# Substitutions in an antibody Fv modelled against a HicA family toxin

The target is a type II toxin-antitoxin system HicA family toxin from Alphaproteobacteria: MISRRRMSAWCNRTHFMLAFFASNSHLAPMNSKHRKTLAAVFTDPVSGTIEWAAVESLLLAVGARLIEGSGSRVRLEKDGEVATFHGPHPAKEAKRYQVRDARDFLERIGVRP

The starting antibody Fv, numbered sequentially along each chain: VH: EVKLLESGPGLVQPSQTLSLTCTVSGFSMSDYGFSWVRQPPGKGLEWIAAINPNDQTLYNSALKSRLSINRDTSKSQVFLKMNSLQTEDTAIYFCTRASASGYFGYWGPGTMVTVSS VL: DIQMTQSPPSLSASLGDKVTITCQASQDISKYLAWYQQKPGKAPRQLIRYVSRLLLGTPSRFSGSGSGRDFSFSISNVASEDIASYYCLQLYNLFTFGAGTKLEIK

This is the structural model for those sequences.
């Protein structure tokens, strides 16, 4: 049985409850392109070279569902968490702030490289 | 569709052991943690126990000596055992799924447990 | 252990009012606070995470604010469907619900 002390060692400045409920099972549905995109989204400094289509594909692969995807607005949802992206997307690299927004969303739904 | 459903004995006598089952469907249990939350009639919510994807557990400090939470992923079930029941343990017991950040976003309808002689 | 002091225990409002409910933590809990709605005979429904982040399906007239120890939850333009009990939940260390606030429409 894993003790509370071992859980505390996982809390490297991360909120205790986030570390307690974390799971790696989201990695099973991802292909190698998704895993590369995930690594790139979590790279510092924030990348400006990641295609938006790759980011969207990653978000869908980890279980987010599209709840709005017309015109300039795309909204995705998982587990009650919502991410909203604005502006023209297809065929262009995601802006750095969009990559940061995607990273923040992935962290909220428990997805890390 | 995410579903959680609690089942239990309904009426129990003081000093007996409560055993509750939460049966889940519509998602993989290996991805999520779970909690039990209870509510005495006419009163507020009280968190009592949690279990994570690695079967590590947390308990409400006041109740810890009497509680055990377990799960069986092959049966899609989460269990709560509470020893040495007293009348103040009378409550609706809810099963809830914890998000990766620890938020209780999906709930069962609850099951009433009455502790009475 | 972290205690949550929720005020008021009950609240009576007219349709269209703005109401505010407060929770105070016994220690600094940063922004690890959520708000729940519970209608009579129903399971709780989560409305807000991280103090102010509305979940999908939470009407925009609901809002939350605060940090540290002092937190507020507000409903603007109160509607009849808002008749419910409301609870804060801290999740900084373990989980503690506030005692609840019952909202009634007069």

Every structure and outcome here is a computed prediction, and none rests on a binding measurement.

## Step 1: Heavy-chain Tyr32Arg and Tyr106Arg

Heavy-chain Tyr32, in CDR-H1, grazes target Lys78 and Asp79, while Tyr106, in CDR-H3, brushes Asp79. What happens when both become arginine?

Result: The pair is predicted to be neutral, so the starting design stays. Arg32 forms a salt bridge with Asp79 but also approaches the positive Lys78, and these effects may cancel. Arg106 finds no lasting partner.

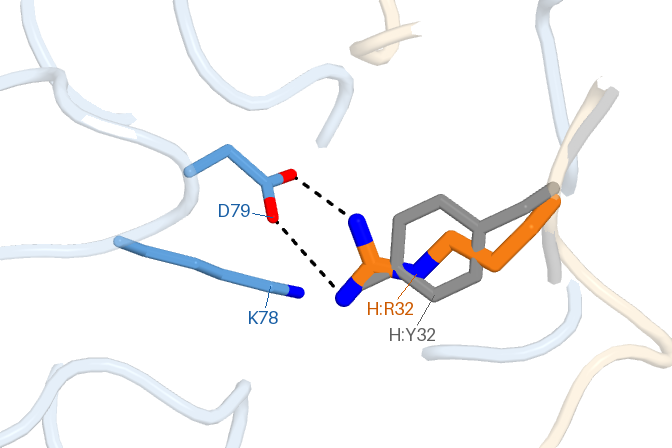
Heavy-chain Tyr32Arg beside target Lys78 and Asp79, with the old side chain gray, the new one orange and target residues blue. Dashes in these pictures mark polar contacts in a single prediction; the text counts only contacts that most of the models share.

## Step 2: Light-chain Asn93Ser

Light-chain Asn93, in CDR-L3, only skims target Phe16. Does a shorter polar side chain make a difference?

Result: The prediction is neutral, and the substitution is dropped. Serine has no stable contact with the target, but asparagine probably contributed little.

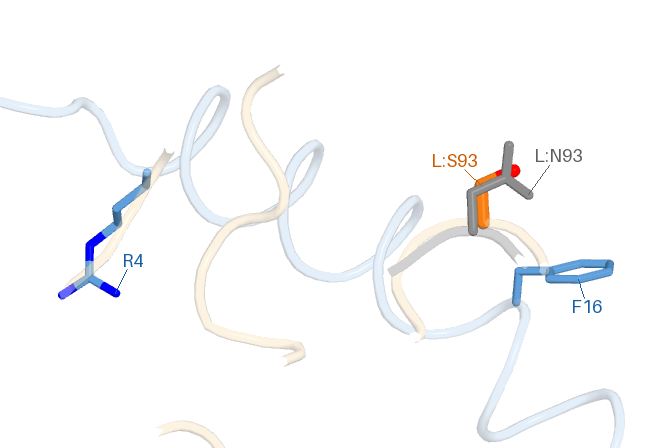
Light-chain Asn93Ser with target Arg4 and Phe16.

## Step 3: Heavy-chain Asn54Gly

Heavy-chain Asn54 lies in CDR-H2 without consistently touching the target. What follows from removing its side chain?

Result: Glycine is predicted to be neutral and is not kept. It makes no lasting contact either, and the loop appears to tolerate the added flexibility.

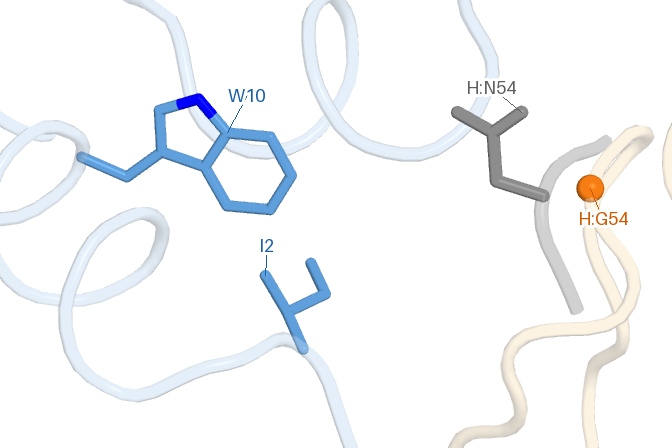
Heavy-chain Asn54Gly with target Ile2 and Trp10.

## Step 4: Light-chain Leu94His

Light-chain Leu94, in CDR-L3, makes glancing contact with target Met17. How does a polar ring compare?

Result: The exchange is computed to be neutral, and leucine stays. Histidine touches Met17 just as lightly, suggesting that this position is peripheral.

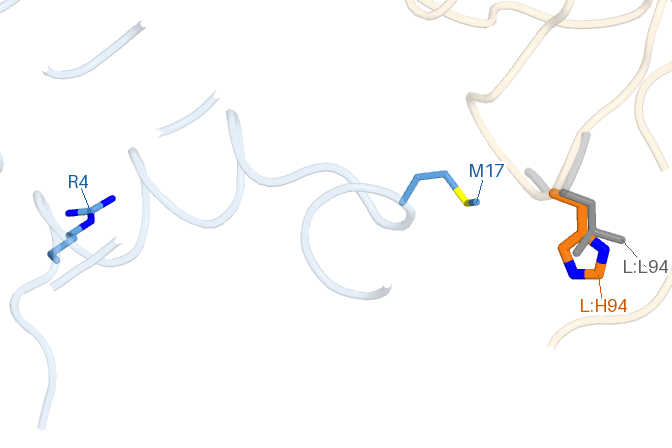
Light-chain Leu94His with target Arg4 and Met17.

## Step 5: Heavy-chain Gly33Met

Heavy-chain Gly33, in CDR-H1, is just within reach of target Phe21. What does a long hydrophobic side chain do here?

Result: Methionine is predicted to be strongly deleterious and is discarded. The complex can no longer be modelled reliably. There may be no room for it beside Phe21, or the loop may need glycine's backbone freedom.

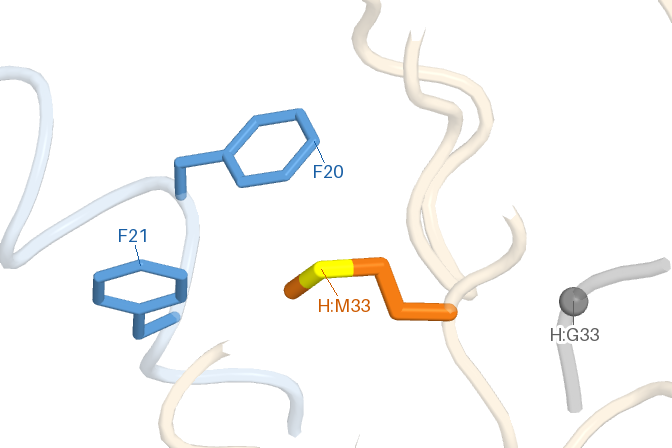
Heavy-chain Gly33Met with target Phe20 and Phe21.

## Step 6: Heavy-chain Ser101Thr

Heavy-chain Ser101, in CDR-H3, hydrogen-bonds to the backbone of target Arg108. What is the effect of threonine's extra methyl group?

Result: It is predicted to be beneficial, and this variant becomes the best design so far. Thr101 gives up the hydrogen bond and packs against target Leu18, a helical residue whose hydrophobic surface plausibly suits the methyl group.

Elsewhere, heavy-chain Asp31 gains packing with target Ser25, and light-chain Leu56 forms a backbone hydrogen bond with target Gly80. Both also appeared in neutral step 1, so they are unlikely to explain the gain alone.

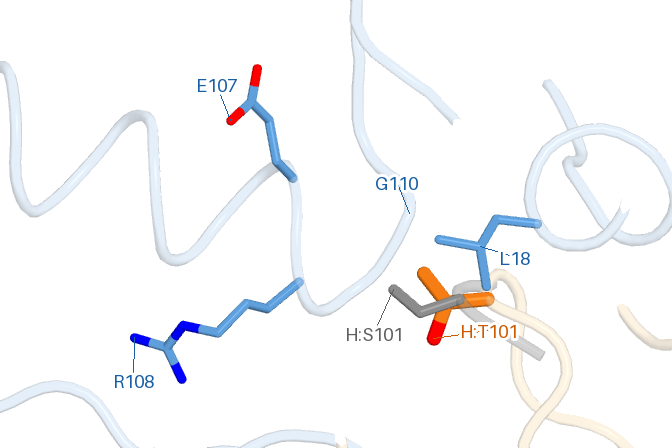
Heavy-chain Ser101Thr with target Leu18, Glu107, Arg108 and Gly110.

## Step 7: Heavy-chain Asp55Gly

Heavy-chain Asp55, in CDR-H2, has no regular partner on the target. Does losing its negative charge matter?

Result: The predicted effect is neutral, so aspartate remains. Glycine likewise stays clear of the target, and the charge seems dispensable.

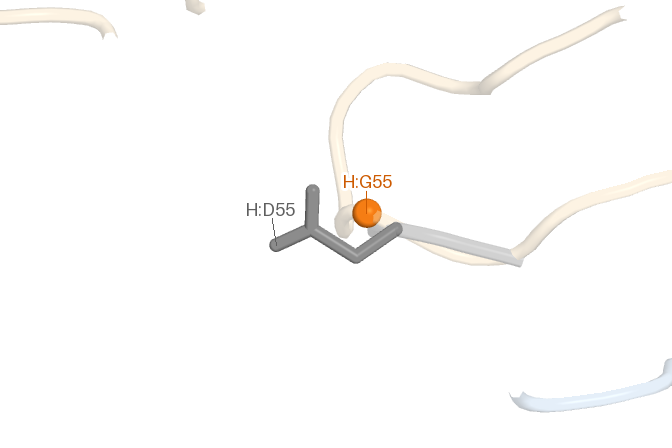
Heavy-chain Asp55Gly, with no target residue near enough to be drawn.

## Step 8: Light-chain Leu94Tyr

Light-chain Leu94 still sits at the edge of target Met17. How does a large aromatic side chain fare?

Result: Tyrosine is predicted to be neutral and is set aside. Like leucine and histidine, it merely brushes Met17, so the extra bulk apparently adds no useful packing.

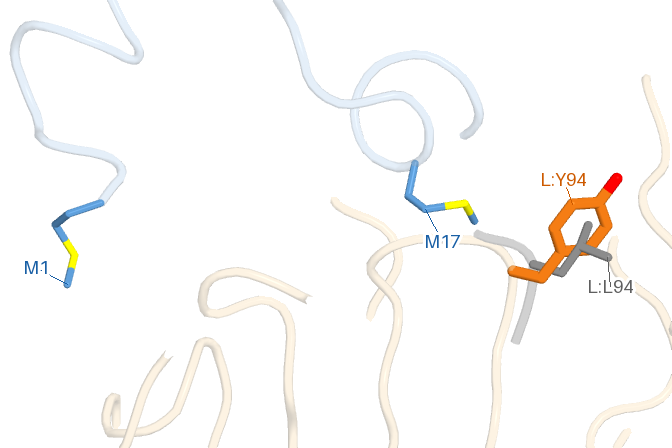
Light-chain Leu94Tyr with target Met1 and Met17.

## Step 9: Heavy-chain Ala50Val and light-chain Tyr92Asn

Heavy-chain Ala50, in CDR-H2, grazes target Phe21. Light-chain Tyr92, in CDR-L3, packs against target His15 and hydrogen-bonds to it through its own backbone. What comes of enlarging one and shrinking the other?

Result: Together they are predicted to be neutral, and neither is kept. Val50 packs against target Phe20 and Phe21, while Asn92 trades the His15 contacts for a hydrogen bond to target Thr14. Gains may offset losses, or neither substitution may matter much.

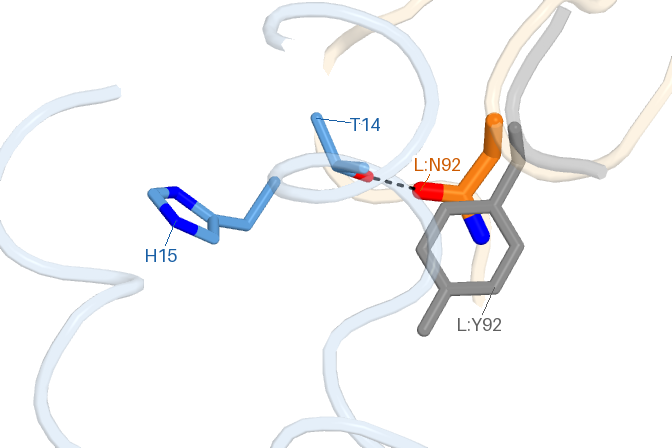
Light-chain Tyr92Asn with target Thr14 and His15.

## Step 10: Light-chain Tyr92His

Light-chain Tyr92 again starts with its packing and backbone hydrogen bond to target His15. What changes with a smaller ring?

Result: A neutral outcome is predicted, and tyrosine stays. His92 preserves those contacts and adds side-chain hydrogen bonding to His15. That brings no evident gain, perhaps because it only replaces bonding to water.

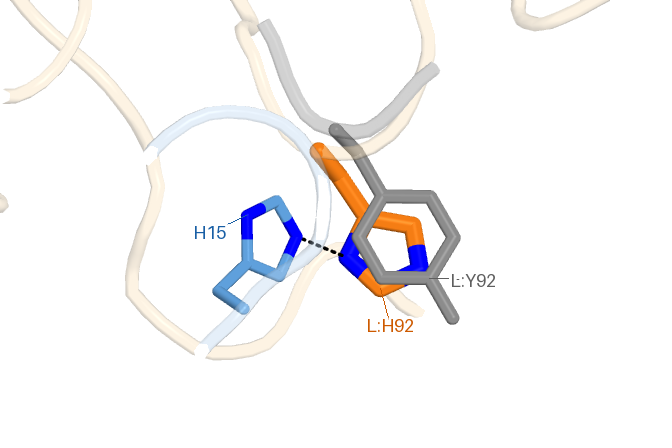
Light-chain Tyr92His with target His15.

## Step 11: Heavy-chain Ala98Asn and Phe104Leu, light-chain Arg53Tyr and Phe95Tyr

In CDR-H3, heavy-chain Ala98 packs against target Phe21, and Phe104 has no lasting target contact. Light-chain Arg53, in CDR-L2, forms a salt bridge with target Glu81 but also lies against the like-charged target Arg108. Light-chain Phe95, in CDR-L3, rests on target Met17 and Phe21. How do the substitutions fare together?

Result: The combination is predicted to be beneficial, and all four carry forward. Asn98 and Tyr95 keep their predecessors' partners, Leu104 stays away from the target, and heavy-chain Ala50 now packs against Phe21.

Tyr53 loses the salt bridge but still packs against Arg108, now without charge repulsion. That relief is a plausible contributor, although no single substitution can be credited.

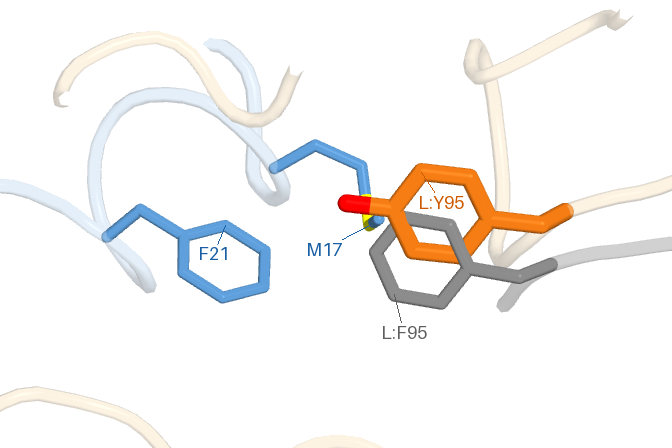
Light-chain Phe95Tyr with target Met17 and Phe21.

## Step 12: Heavy-chain Thr57Arg

Heavy-chain Thr57, in CDR-H2, lightly touches target Phe20. What does a long, positive side chain bring?

Result: The prediction is strongly deleterious, and threonine stays. No trustworthy bound arrangement emerges. Threonine's faint contact does not explain this, but arginine might disturb the neighboring heavy-chain Gln56 and Leu58, which pack against Phe20.

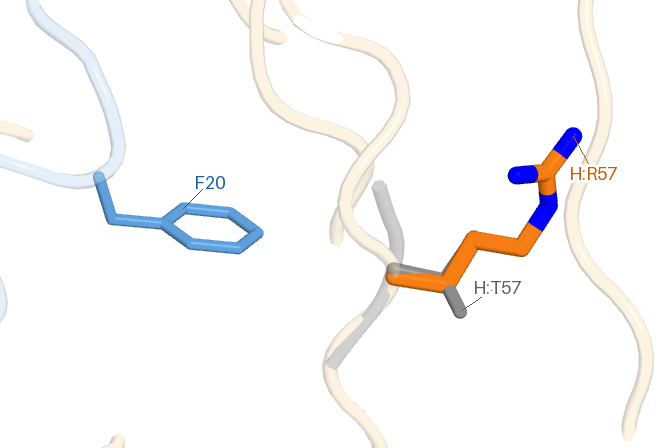
Heavy-chain Thr57Arg laid onto the earlier design's pose, with target Phe20.

## Step 13: Heavy-chain Pro53Gly, Thr101Arg and Tyr106Phe, light-chain Tyr92Lys

Heavy-chain Pro53, in CDR-H2, packs against target Phe21, Thr101 packs against target Leu18, and Tyr106 skims target Asp79. Light-chain Tyr92 engages target His15. What happens when all of them change?

Result: This set is predicted to be strongly deleterious and is rejected. Gly53 loses contact, Lys92 only grazes target His15, Phe16 and Met17, and Phe106 still skims Asp79. Arg101 packs against target Leu18 and Arg108 and hydrogen-bonds to the backbone of target Glu107, but approaches the positive target Arg112.

Heavy-chain Ala50 and light-chain Tyr95 also stop packing against Phe21. Looser packing there and charge repulsion are both possible causes, and the step cannot separate them.

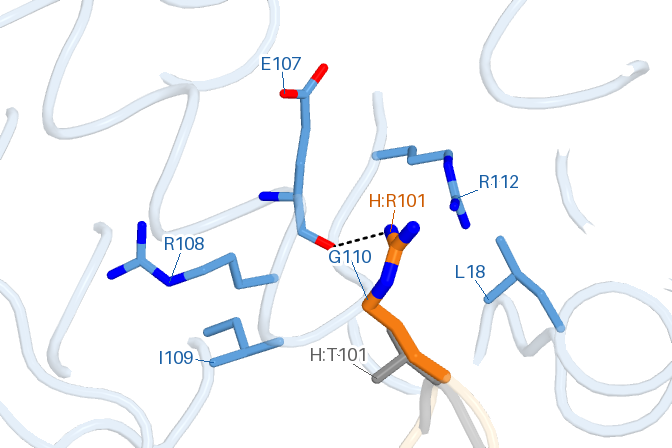
Heavy-chain Thr101Arg with target Leu18, Glu107, Arg108, Ile109, Gly110 and Arg112.

## Step 14: Heavy-chain Tyr32Leu and light-chain Arg49Glu

Heavy-chain Tyr32 brushes target Lys78 and Asp79. Light-chain Arg49, a framework residue, forms a salt bridge with target Glu81 and hydrogen-bonds to the backbone of Asp79. How does the interface respond to leucine at one position and a reversed charge at the other?

Result: The pair is computed to be strongly deleterious, with no dependable model of the complex, and is dropped. Glutamate beside two acidic target residues is the likelier culprit, though neither substitution is tested alone.

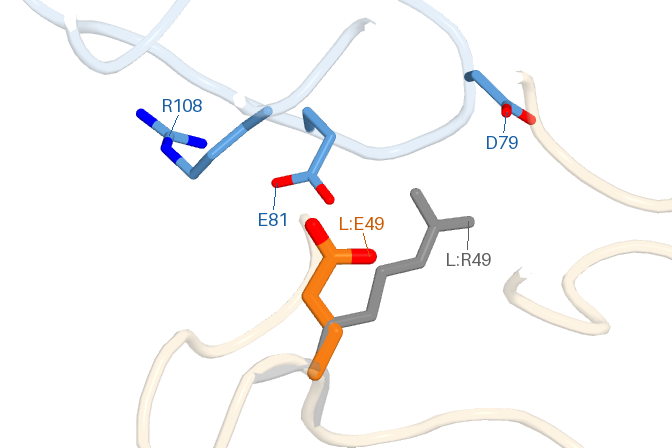
Light-chain Arg49Glu laid onto the earlier design's pose, with target Asp79, Glu81 and Arg108.

## Step 15: Heavy-chain Pro53Thr

Heavy-chain Pro53 holds its rigid ring against target Phe21. What does threonine do in its place?

Result: Threonine is predicted to be neutral, and proline stays. Thr53 only grazes target Ala22, and heavy-chain Ala50 loses its packing against Phe21. New packing by heavy-chain Tyr32 on target Asp79 and light-chain Leu56 on target Gly80 may compensate. Losing proline's contact alone therefore seems insufficient to explain step 13.

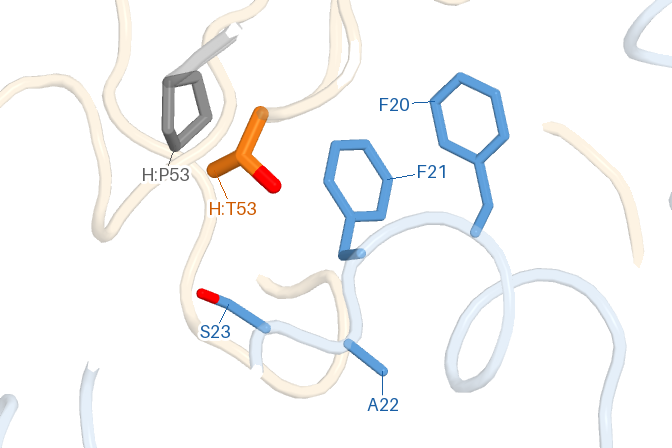
Heavy-chain Pro53Thr with target Phe20, Phe21, Ala22 and Ser23.

## Step 16: Heavy-chain Ala100Ile and light-chain Leu56His

Heavy-chain Ala100, in CDR-H3, lightly touches target Leu18, Phe21, Ala22, Asp79, Ile109 and Gly110. Light-chain Leu56, in CDR-L2, packs against target Ile67, Glu77 and Val82 and shares a backbone hydrogen bond with Gly80. What do a bulkier residue and a more polar one do at these sites?

Result: They are predicted to be strongly deleterious together, and neither is retained. The binder can no longer be placed with confidence. Isoleucine may overfill a tightly surrounded space, histidine may suit the largely hydrophobic strand surface poorly, or both.

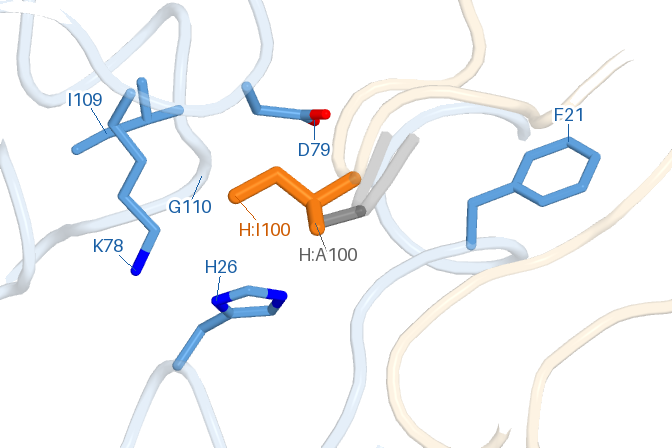
Heavy-chain Ala100Ile with target Phe21, His26, Lys78, Asp79, Ile109 and Gly110.

## Step 17: Light-chain Tyr32Lys and Tyr95Phe

Light-chain Tyr32, in CDR-L1, packs against target His15, and Tyr95 against target Met17 and Phe21. What follows from lysine at the first and a return to phenylalanine at the second?

Result: The pair is predicted to be beneficial, and both are kept. Lys32 has no persistent target contact, while Phe95 retains Met17 and Phe21. Light-chain Tyr50 gains packing and a hydrogen bond to the backbone of target Arg108, and light-chain Leu56 packs against target Gly80. These shifts may account for the gain, but neither substitution is isolated.

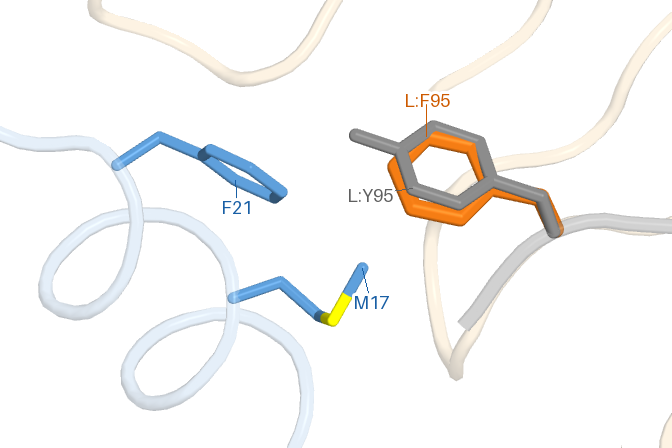
Light-chain Tyr95Phe with target Met17 and Phe21.

## The final design

The best design overall comes from step 17: VH: EVKLLESGPGLVQPSQTLSLTCTVSGFSMSDYGFSWVRQPPGKGLEWIAAINPNDQTLYNSALKSRLSINRDTSKSQVFLKMNSLQTEDTAIYFCTRNSATGYLGYWGPGTMVTVSS VL: DIQMTQSPPSLSASLGDKVTITCQASQDISKKLAWYQQKPGKAPRQLIRYVSYLLLGTPSRFSGSGSGRDFSFSISNVASEDIASYYCLQLYNLFTFGAGTKLEIK

It carries heavy-chain Ala98Asn, Ser101Thr and Phe104Leu with light-chain Tyr32Lys and Arg53Tyr. It is predicted to be far better than the start, and its interface is modelled with confidence.

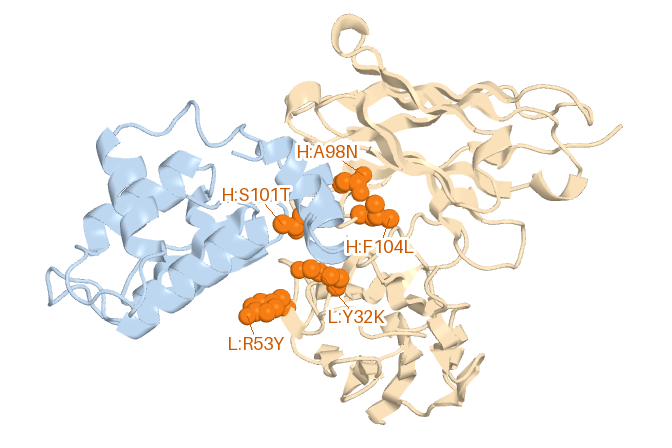
The final complex, with the target pale blue, the binder pale orange and side chains that differ from the start as orange spheres.

## What this target wants from a binder

The predictions favor close packing around the target's hydrophobic helix. Heavy-chain Asn52, Gln56 and Leu58 cover target Phe20, while heavy-chain Ala50 and Asn98 meet target Phe21. An aromatic ring at light-chain 95 rests on target Met17 and Phe21. Against target Leu18, threonine is preferred to serine at heavy-chain 101, the only gain traced to a single substitution.

Target Asp79 and Glu81 are matched by positive charges from heavy-chain Arg97 and light-chain Arg49. Target Arg108 appears to suit uncharged rings, supplied by light-chain Tyr50 and Tyr53, the latter also hydrogen-bonding to target Asp104. Light-chain Leu56 provides a hydrophobic side chain for target Ile67 and Val82.

The predictions argue against methionine at heavy-chain 33 and arginine at heavy-chain 57. On evidence from combined substitutions only, they also discourage bulk at heavy-chain 100, arginine at heavy-chain 101, negative charge at light-chain 49 and histidine at light-chain 56. Heavy-chain 54 and 55 and light-chain 93 and 94 tolerate the substitutions tried, with no predicted gain.